Q: The target is a DUF2501 domain-containing protein from Budviciaceae, possibly just one domain of it: MNLTKTTIALSLLLASAAYAAGESKGGSLAFLTSLIKGGTQAVAAKTMSNAAGVMEYCVKRKLVEATDPENLKNKLKDKLGLSDPKASKQKEYQEYMDGLKGVITLHNNKTLDLNSLGNSALAEKVKSKACDVALSQGINYISK

The starting design is a 70-residue minibinder: QDDEELVKEFIKTADRRLEKAKKEAEKKGPKNRERIVEEAEEILFKDILAFINALNKDDEKALKIFKRFQ

Modelled complex:
């Protein structure tokens, strides 16, 4: 009856190896920065138009809390050119609309549909992480 | 498409492992039960993120992680 314990230990080793092979560098501060960026990169939207939609999806569903979310949304849409009635730049608008539906286009053009992950504790943690990242992407983009 | 299905399957497997960990934890009493479940959740959550990150970078690596996780 120790297969579950062995499986958990093996999973930990695999996760550690994946992180170590990827980004590990000396210095504790550099390591922490690499670890944080690695988690953020996993679920970060490829484009800011998609991230803006995902952020709005997340705020509407209360998967993330933002200070003054309507102001953040308006500034982000203005900067991305999504508030213009002529914002019929089909690609950017479609990326935004995909995000509004909870679909993240990741950097290798793979998609992550937040609605399809289920409602388990682990699925909710993944959704929460993706929403935190989308909010951070929006805040950082406006701050430039 | 096929990658979205892999993420869904990976999470399903992680859910099954978490449920097994919860059942094992029941044998350990209330205090150890909570700690064991929290540790398992954290490990499995990191495994899911590592898999998604691998999908973003290297399909061959992602498939290896997927197969070993099953």
């Amino acid at each position: 009856m120790n297969l579950t314990k062995t499986t958990i230990a093996l999973s930990l080793l695999l996760a550690s190896a994946a992180y170590a092979a990827g980004e590990s560098k000396g210095g504790s501060l550099a390591f922490l920065t690499s670890l944080i960026k690695g988690g953020t990169q996993a679920v970060a939207a490829k484009t800011m138009s998609n991230a803006a939609g995902v952020m709005e999806y997340c705020v509407k569903r209360k998967l993330v809390e933002a200070t003054d979310p309507e102001n953040l949304k308006n500034k982000l849409k203005d900067k991305l050119g999504l508030s213009d009635p002529k914002a019929s730049k089909q690609k950017e608008y479609q990326e935004y609309m995909d995000g509004l539906k909870g679909v993240i286009t990741l950097h290798n053009n793979k998609t992550l549909d937040l609605n399809s992950l289920g409602n388990s504790a682990l699925a909710e943690k993944v959704k929460s992480k993706a929403c935190d990242v989308a909010l951070s992407q929006g805040i950082n983009y406006i701050s430039k | 498409q096929d990658d979205e299905e892999l993420v869904k399957e990976f999470i399903k497997t992680a859910d099954r492992r978490l449920e097994k960990a919860k059942k094992e934890a029941e044998k350990k009493g209330p205090k150890n039960r909570e700690r064991i479940v929290e540790e398992a959740e954290e490990i499995l959550f990191k495994d899911i993120l590592a898999f998604i990150n691998a999908l973003n970078k290297d399909d061959e690596k992602a498939l290896k992680i997927f197969k070993r996780f099953q």

Where do they meet?

A: The binder's first two helices lie against a helical part of the target that offers nonpolar Leu117, Leu122 and Val126, along with Lys125 and Lys129. The binder also reaches target Ala42 in a loop and the strands carrying Leu106, Lys110 and Asp113. All structures and binding changes here are computed predictions, not observations.

Q: Does F10M+K27R make the binder stick better?

A: No, predicted binding gets worse. Neither position in the first helix has a steady target contact, before or after. The pose shifts and binder Leu55 gains a backbone hydrogen bond to target Asn108, so the contacts do not explain the loss.

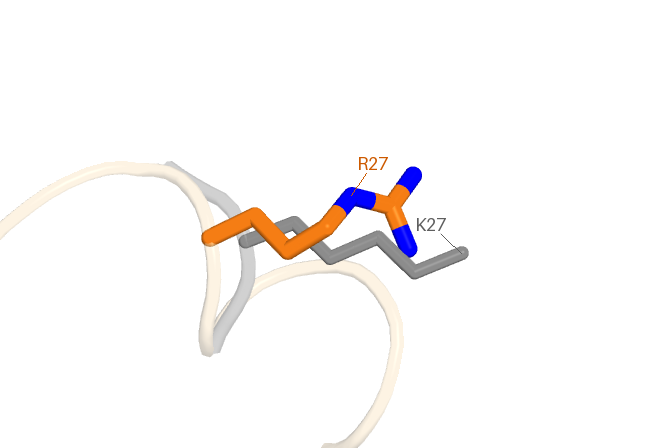
K27R, with the old binder overlaid on the new pose; close-ups show old side chains gray, new ones orange and target residues blue, though none is near enough here. These views use one predicted model apiece and draw its polar contacts as dashes; some don't hold up in repeat predictions, and the text doesn't count them.

Q: Does E4H+I11Y damage the interface?

A: Yes, predicted binding suffers badly. In the baseline, binder Glu4 sits near the like charge of target Asp113, and binder Ile11 rests against target Leu117. The variant cannot be placed reliably, so its contacts are unknown. Tyrosine may be too bulky for position 11, but either substitution could be responsible.

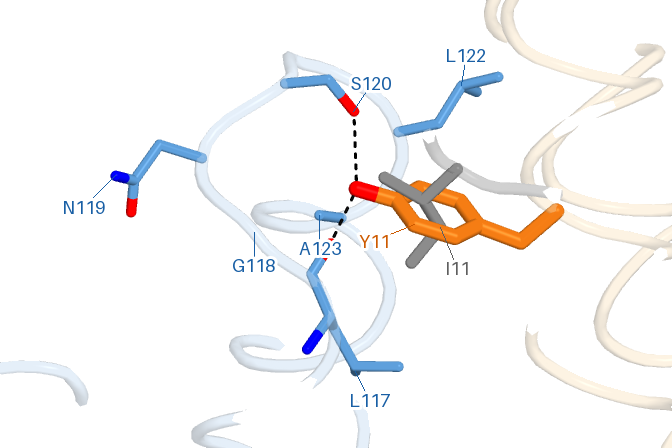
I11Y with target Leu117, Ser120, Leu122 and Ala123.

Q: Is D15S+L44V a stronger binder than the baseline, or a weaker one?

A: A much weaker one is predicted, with no dependable pose. Binder Asp15 normally hydrogen-bonds to target Ser120, while binder Leu44 meets target Leu122. Both replacements are shorter and may fail to reach those partners.

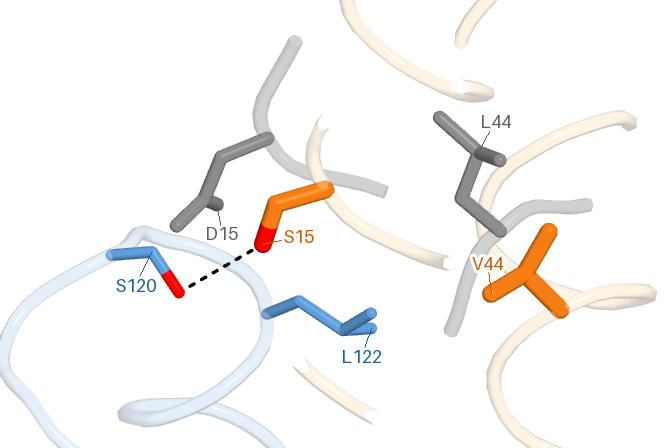
D15S+L44V with target Ser120 and Leu122.

Q: Does R17G+F45L improve binding?

A: No, it is expected to weaken it. Binder Phe45, in the second helix, spans target Lys125, Val126 and Lys129; leucine loses Lys129. A broad ring may cover the lysines' hydrocarbon stems better. Position 17 has no steady contact either way, though glycine could destabilize its helix.

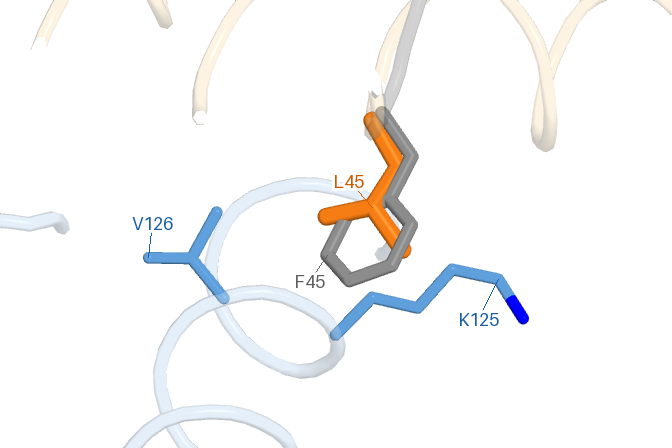
F45L with target Lys125 and Val126, the old binder overlaid on the new pose.

Q: Does E41D+L49F harm the interface?

A: Yes, modelled binding falls sharply, and no trustworthy pose emerges. In the baseline, binder Glu41 lies against target Lys125, and binder Leu49 against target Lys129. Aspartate shortens the reach and phenylalanine adds a rigid ring, but their effects cannot be separated.

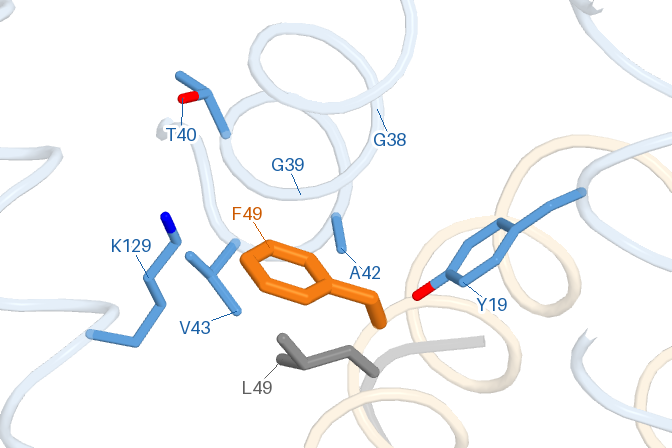
L49F overlaid on the earlier pose, near target Gly39, Ala42, Val43 and Lys129.

Q: Which describes E4Y+D15L, stronger or weaker?

A: Far weaker in the prediction, again without a reliable placement. Tyrosine removes the like charge near target Asp113, but leucine cannot make binder Asp15's hydrogen bond to target Ser120. This second loss involving Asp15 suggests that bond matters, without isolating it.

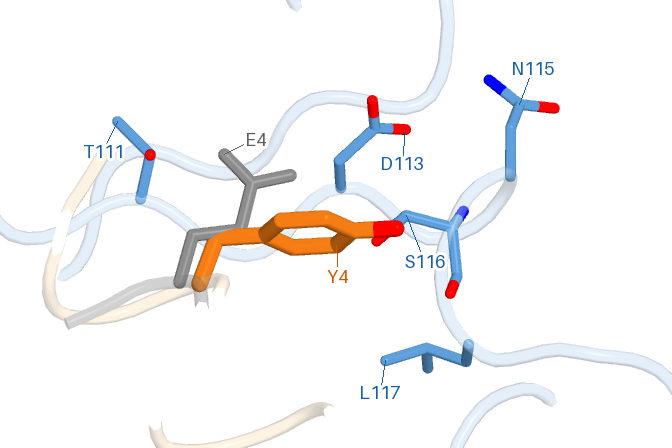
E4Y overlaid on the earlier pose, near target Thr111, Asp113 and Ser116.

Q: Does V7A+A40L help the binder hold on?

A: No, computed binding is much worse. Binder Val7 grazes target Leu112 and Leu117, and alanine gives that up. Position 40 makes no lasting contact as either residue. The shifted pose gains hydrogen bonds to target Asp113 and Asn108, so the contacts hardly explain so large a drop.

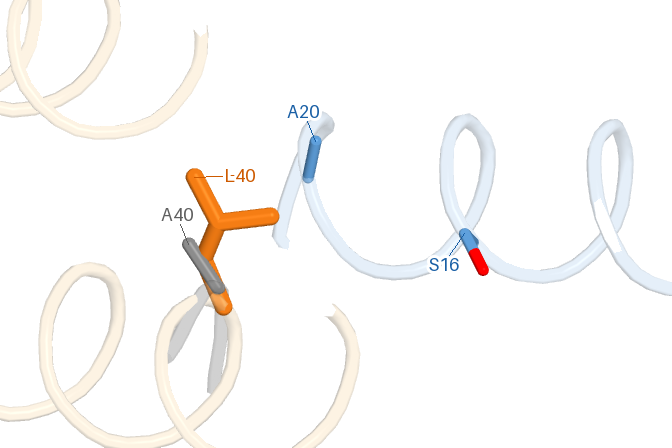
A40L with target Ser16 and Ala20, the old binder overlaid on the new pose.

Q: Is K8M+K28M damaging?

A: Yes, binding is expected to suffer. Binder Met8 settles against target Ser116, which lysine only brushes, and Met28, in a binder loop, newly reaches target Thr6. Binder Asp47 also meets target Ala17 as the pose moves. These added contacts leave the decline unexplained.

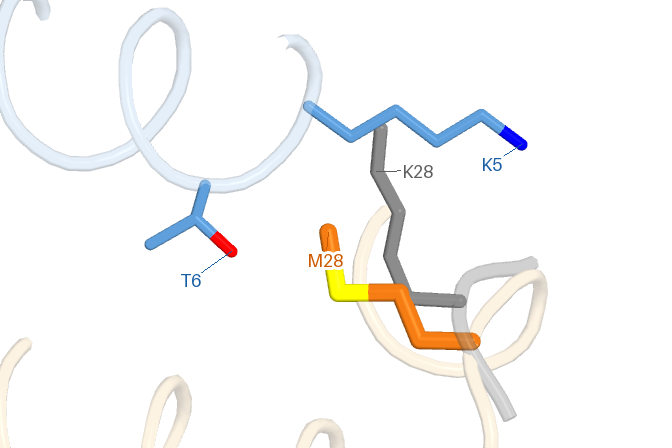
K28M with target Lys5 and Thr6, the old binder overlaid on the new pose.

Q: Does I11A+N53K come out stronger or weaker?

A: Much weaker, by prediction, with no convincing pose. Alanine removes most of the side chain that binder Ile11 lays on target Leu117. Lysine puts a long, charged chain where binder Asn53 meets target Ala42. Either could spoil the fit, and the starting design remains the baseline.

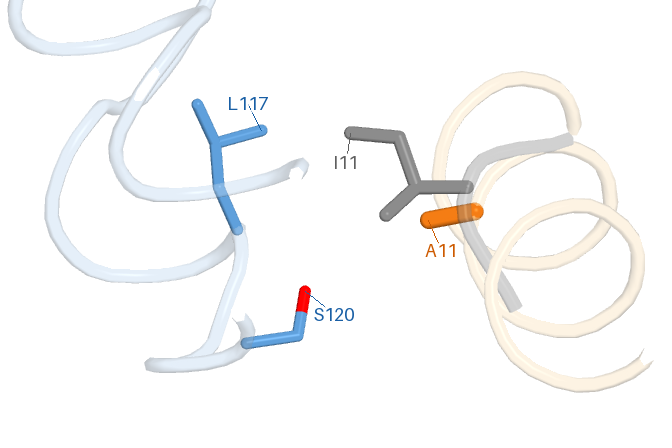
I11A overlaid on the earlier pose, with target Leu117 and Ser120.

Q: Does D3T+L49M make the binder stick better?

A: Yes, it improves predicted binding and becomes the baseline. Binder Thr3 still touches target Lys110, though without aspartate's salt bridge. Binder Met49 trades leucine's contact with target Lys129 for Gly39, Val43 and Val126; its flexible chain may suit that nonpolar patch better than leucine or a rigid phenylalanine.

As the pose shifts, binder Glu4 and Val7 settle against target Asp113 and Leu112 respectively, and binder Leu55 gains a backbone hydrogen bond to target Asn108. Binder Asn56 leaves target Leu106. Neither substitution can take sole credit.

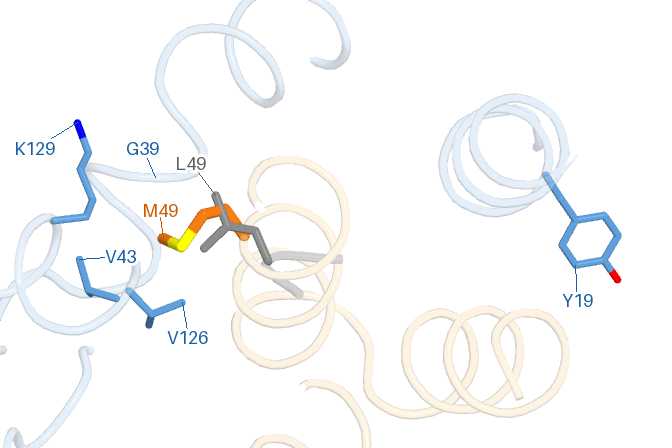
L49M with target Gly39, Val43, Val126 and Lys129.

Q: Does adding E42L+L55Y damage the interface?

A: No, modelled binding holds about level, and the baseline stays. Binder Glu42 loses its salt bridge to target Lys125 on becoming leucine. Binder Tyr55 gives up the backbone bond to target Asn108, but leans on Leu106 and Lys110 and hydrogen-bonds to the Thr111 backbone. Gains and losses may cancel.

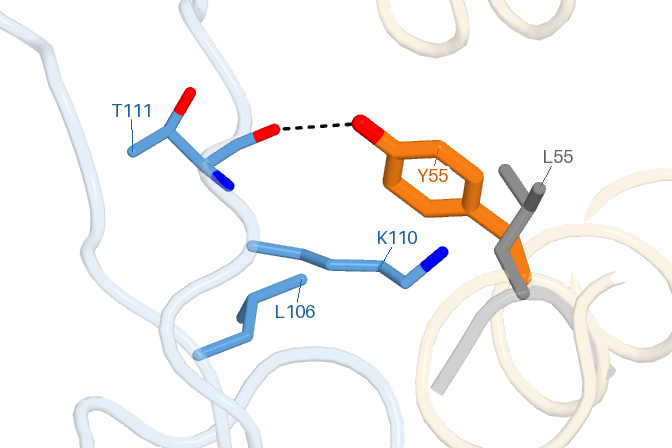
L55Y with target Leu106, Lys110 and Thr111, the old binder overlaid on the new pose.

Q: Is E41N+I48W stronger or weaker than the baseline?

A: It is predicted to be far weaker. Binder Ile48 sits on target Leu122 and Val126; tryptophan keeps Val126 but exchanges Leu122 for Val43. Binder Asn41 rests on target Ala121, which glutamate only skims. Meanwhile binder Glu4, Val7 and Leu18 all lose packing contacts, suggesting that the large ring displaces the first helix.

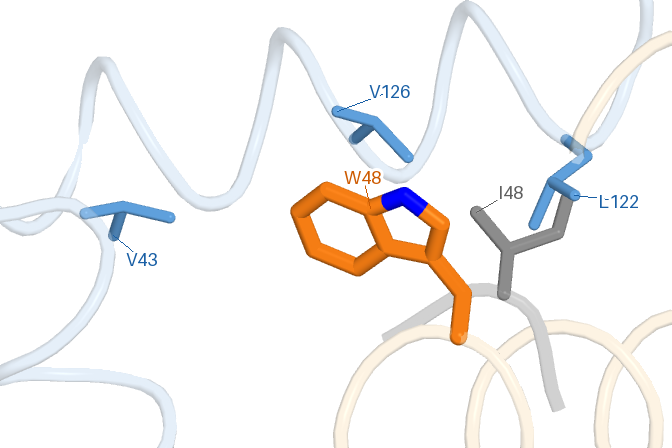
I48W with target Val43, Leu122 and Val126.

Q: Does E41K+N56L tighten binding?

A: No, computed binding stays roughly where it is, so neither substitution is kept. Binder position 41 makes only glancing contact with either charge. Binder Leu56 exchanges asparagine's hydrogen bond to the target Ala42 backbone for packing against Leu106 and Asn108, while binder Glu4 loses its hydrogen bond to target Thr111.

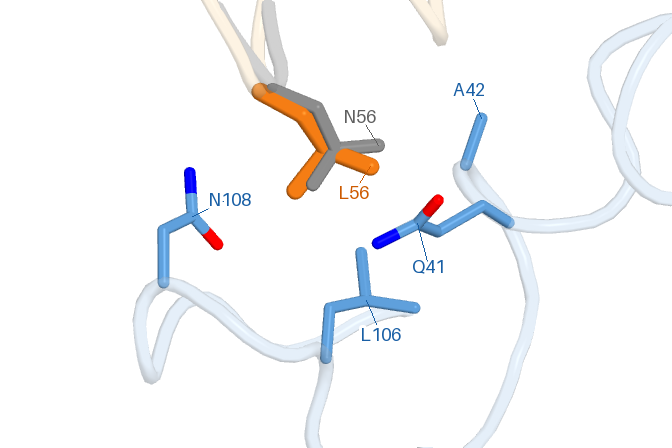
N56L with target Ala42, Leu106 and Asn108, the old binder overlaid on the new pose.

Q: Does N32Q+N53P hurt the interface?

A: Yes, severely, according to the prediction. Position 32 has no steady contact either way. Binder Pro53 keeps asparagine's contacts with target Gly38 and Ala42 and adds Leu35 and Gly39. However, proline lacks the backbone hydrogen a helix needs and may distort the second helix. Consistent with that, binder Phe45 loses target Lys129, and binder Leu55 loses its bond to target Asn108.

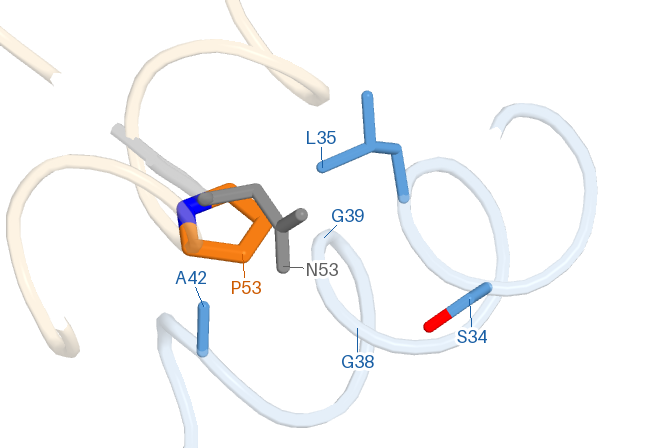
N53P with target Leu35, Gly38, Gly39 and Ala42.

Q: Is T3W+E4N stronger or weaker?

A: Neither; it is expected to bind about equally, and the baseline stands. Binder Trp3 touches target Lys110 as threonine does. Binder Asn4 keeps glutamate's hydrogen bond to target Thr111 and adds bonds to the Thr111 and Asp113 backbones, but loses Leu112. The lost packing may offset the polar gains.

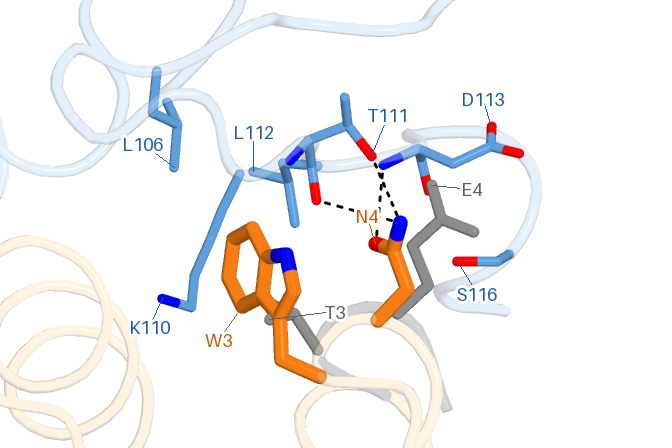
T3W+E4N with target Lys110, Thr111, Leu112 and Asp113.

Q: Does E4Q+N56V give a better grip?

A: Yes, predicted binding improves, and both substitutions join the baseline. Binder Gln4 keeps glutamate's packing against target Leu112 and Asp113, and replaces the Thr111 hydrogen bond with bonds to Ser116 and the Asp113 backbone. It plausibly helps by keeping the length while shedding the negative charge.

Binder Val56 trades asparagine's contacts with target Ala42 for nonpolar Leu106, and binder Met49 slips off target Gly39. Leucine at position 56 also reaches Leu106 in a variant that gains nothing, so that contact alone may not be enough.

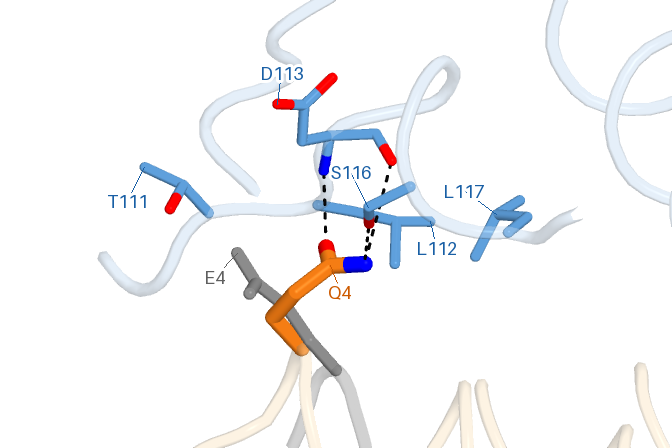
E4Q with target Thr111, Leu112, Asp113 and Ser116.

Q: Does E41K+R68H weaken the interface?

A: No, modelled binding is about the same, and the baseline is unchanged. Binder Glu41 lies against target Lys125, whereas lysine only brushes Ala121, Leu122 and Lys125. Position 68, in the third helix, has no steady contact before or after. Binder Ile52 loses target Ala42, with no evident net cost.

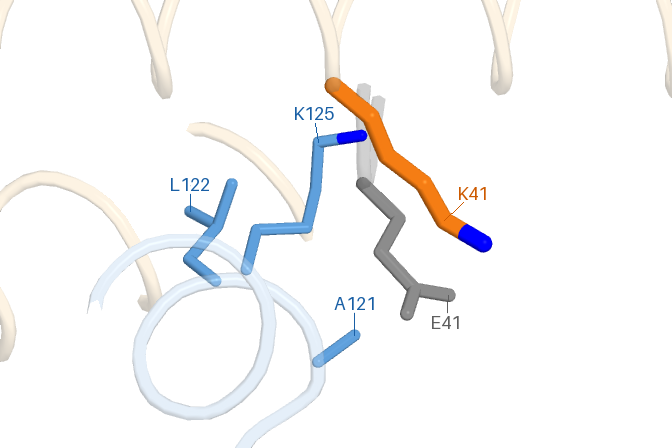
E41K with target Ala121, Leu122 and Lys125.

Q: Which design is best overall?

A: D3T+E4Q+L49M+N56V, which has a confidently modelled interface and is predicted to bind far better than the start. Its sequence is: QDTQELVKEFIKTADRRLEKAKKEAEKKGPKNRERIVEEAEEILFKDIMAFINALVKDDEKALKIFKRFQ

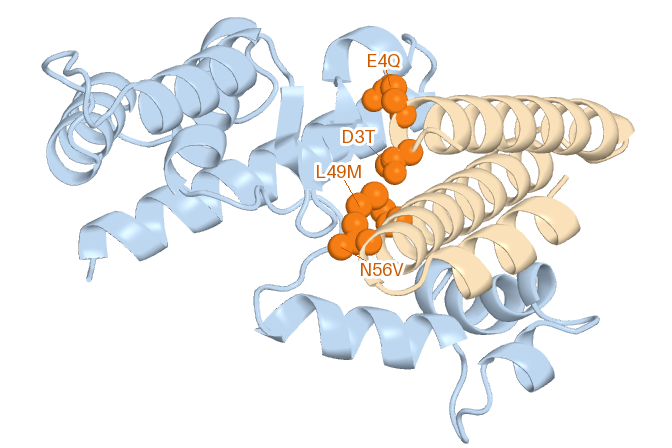
The final complex, with the target pale blue, the binder pale orange and the D3T+E4Q+L49M+N56V side chains as orange spheres.

Q: What does this target want from a binder?

A: The predictions favor a nonpolar core, with binder Ile11 on target Leu117 and Ala123, and binder Leu18, Leu44 and Ile48 around target Leu122. Beside them, the binder's broad Phe45 covers target Lys125, Val126 and Lys129, and its flexible Met49 reaches target Val43, Val126 and Lys129. Binder Asp15 supplies a hydrogen bond to target Ser120.

Along the target's strands, they favor a neutral polar side chain at binder position 4, long enough to reach target Leu112, and valines at 7 and 56 against target Leu112 and Leu106. The salt bridge at position 3 appears dispensable, and position 41 tolerates lysine.

They argue against large aromatic rings at binder positions 11, 48 and 49, shrinking the core side chains, replacing Asp15, and putting proline or glycine within the helices. Because the substitutions come in pairs, each of these preferences is an inference. Extra contacts alone do not ensure better predicted binding.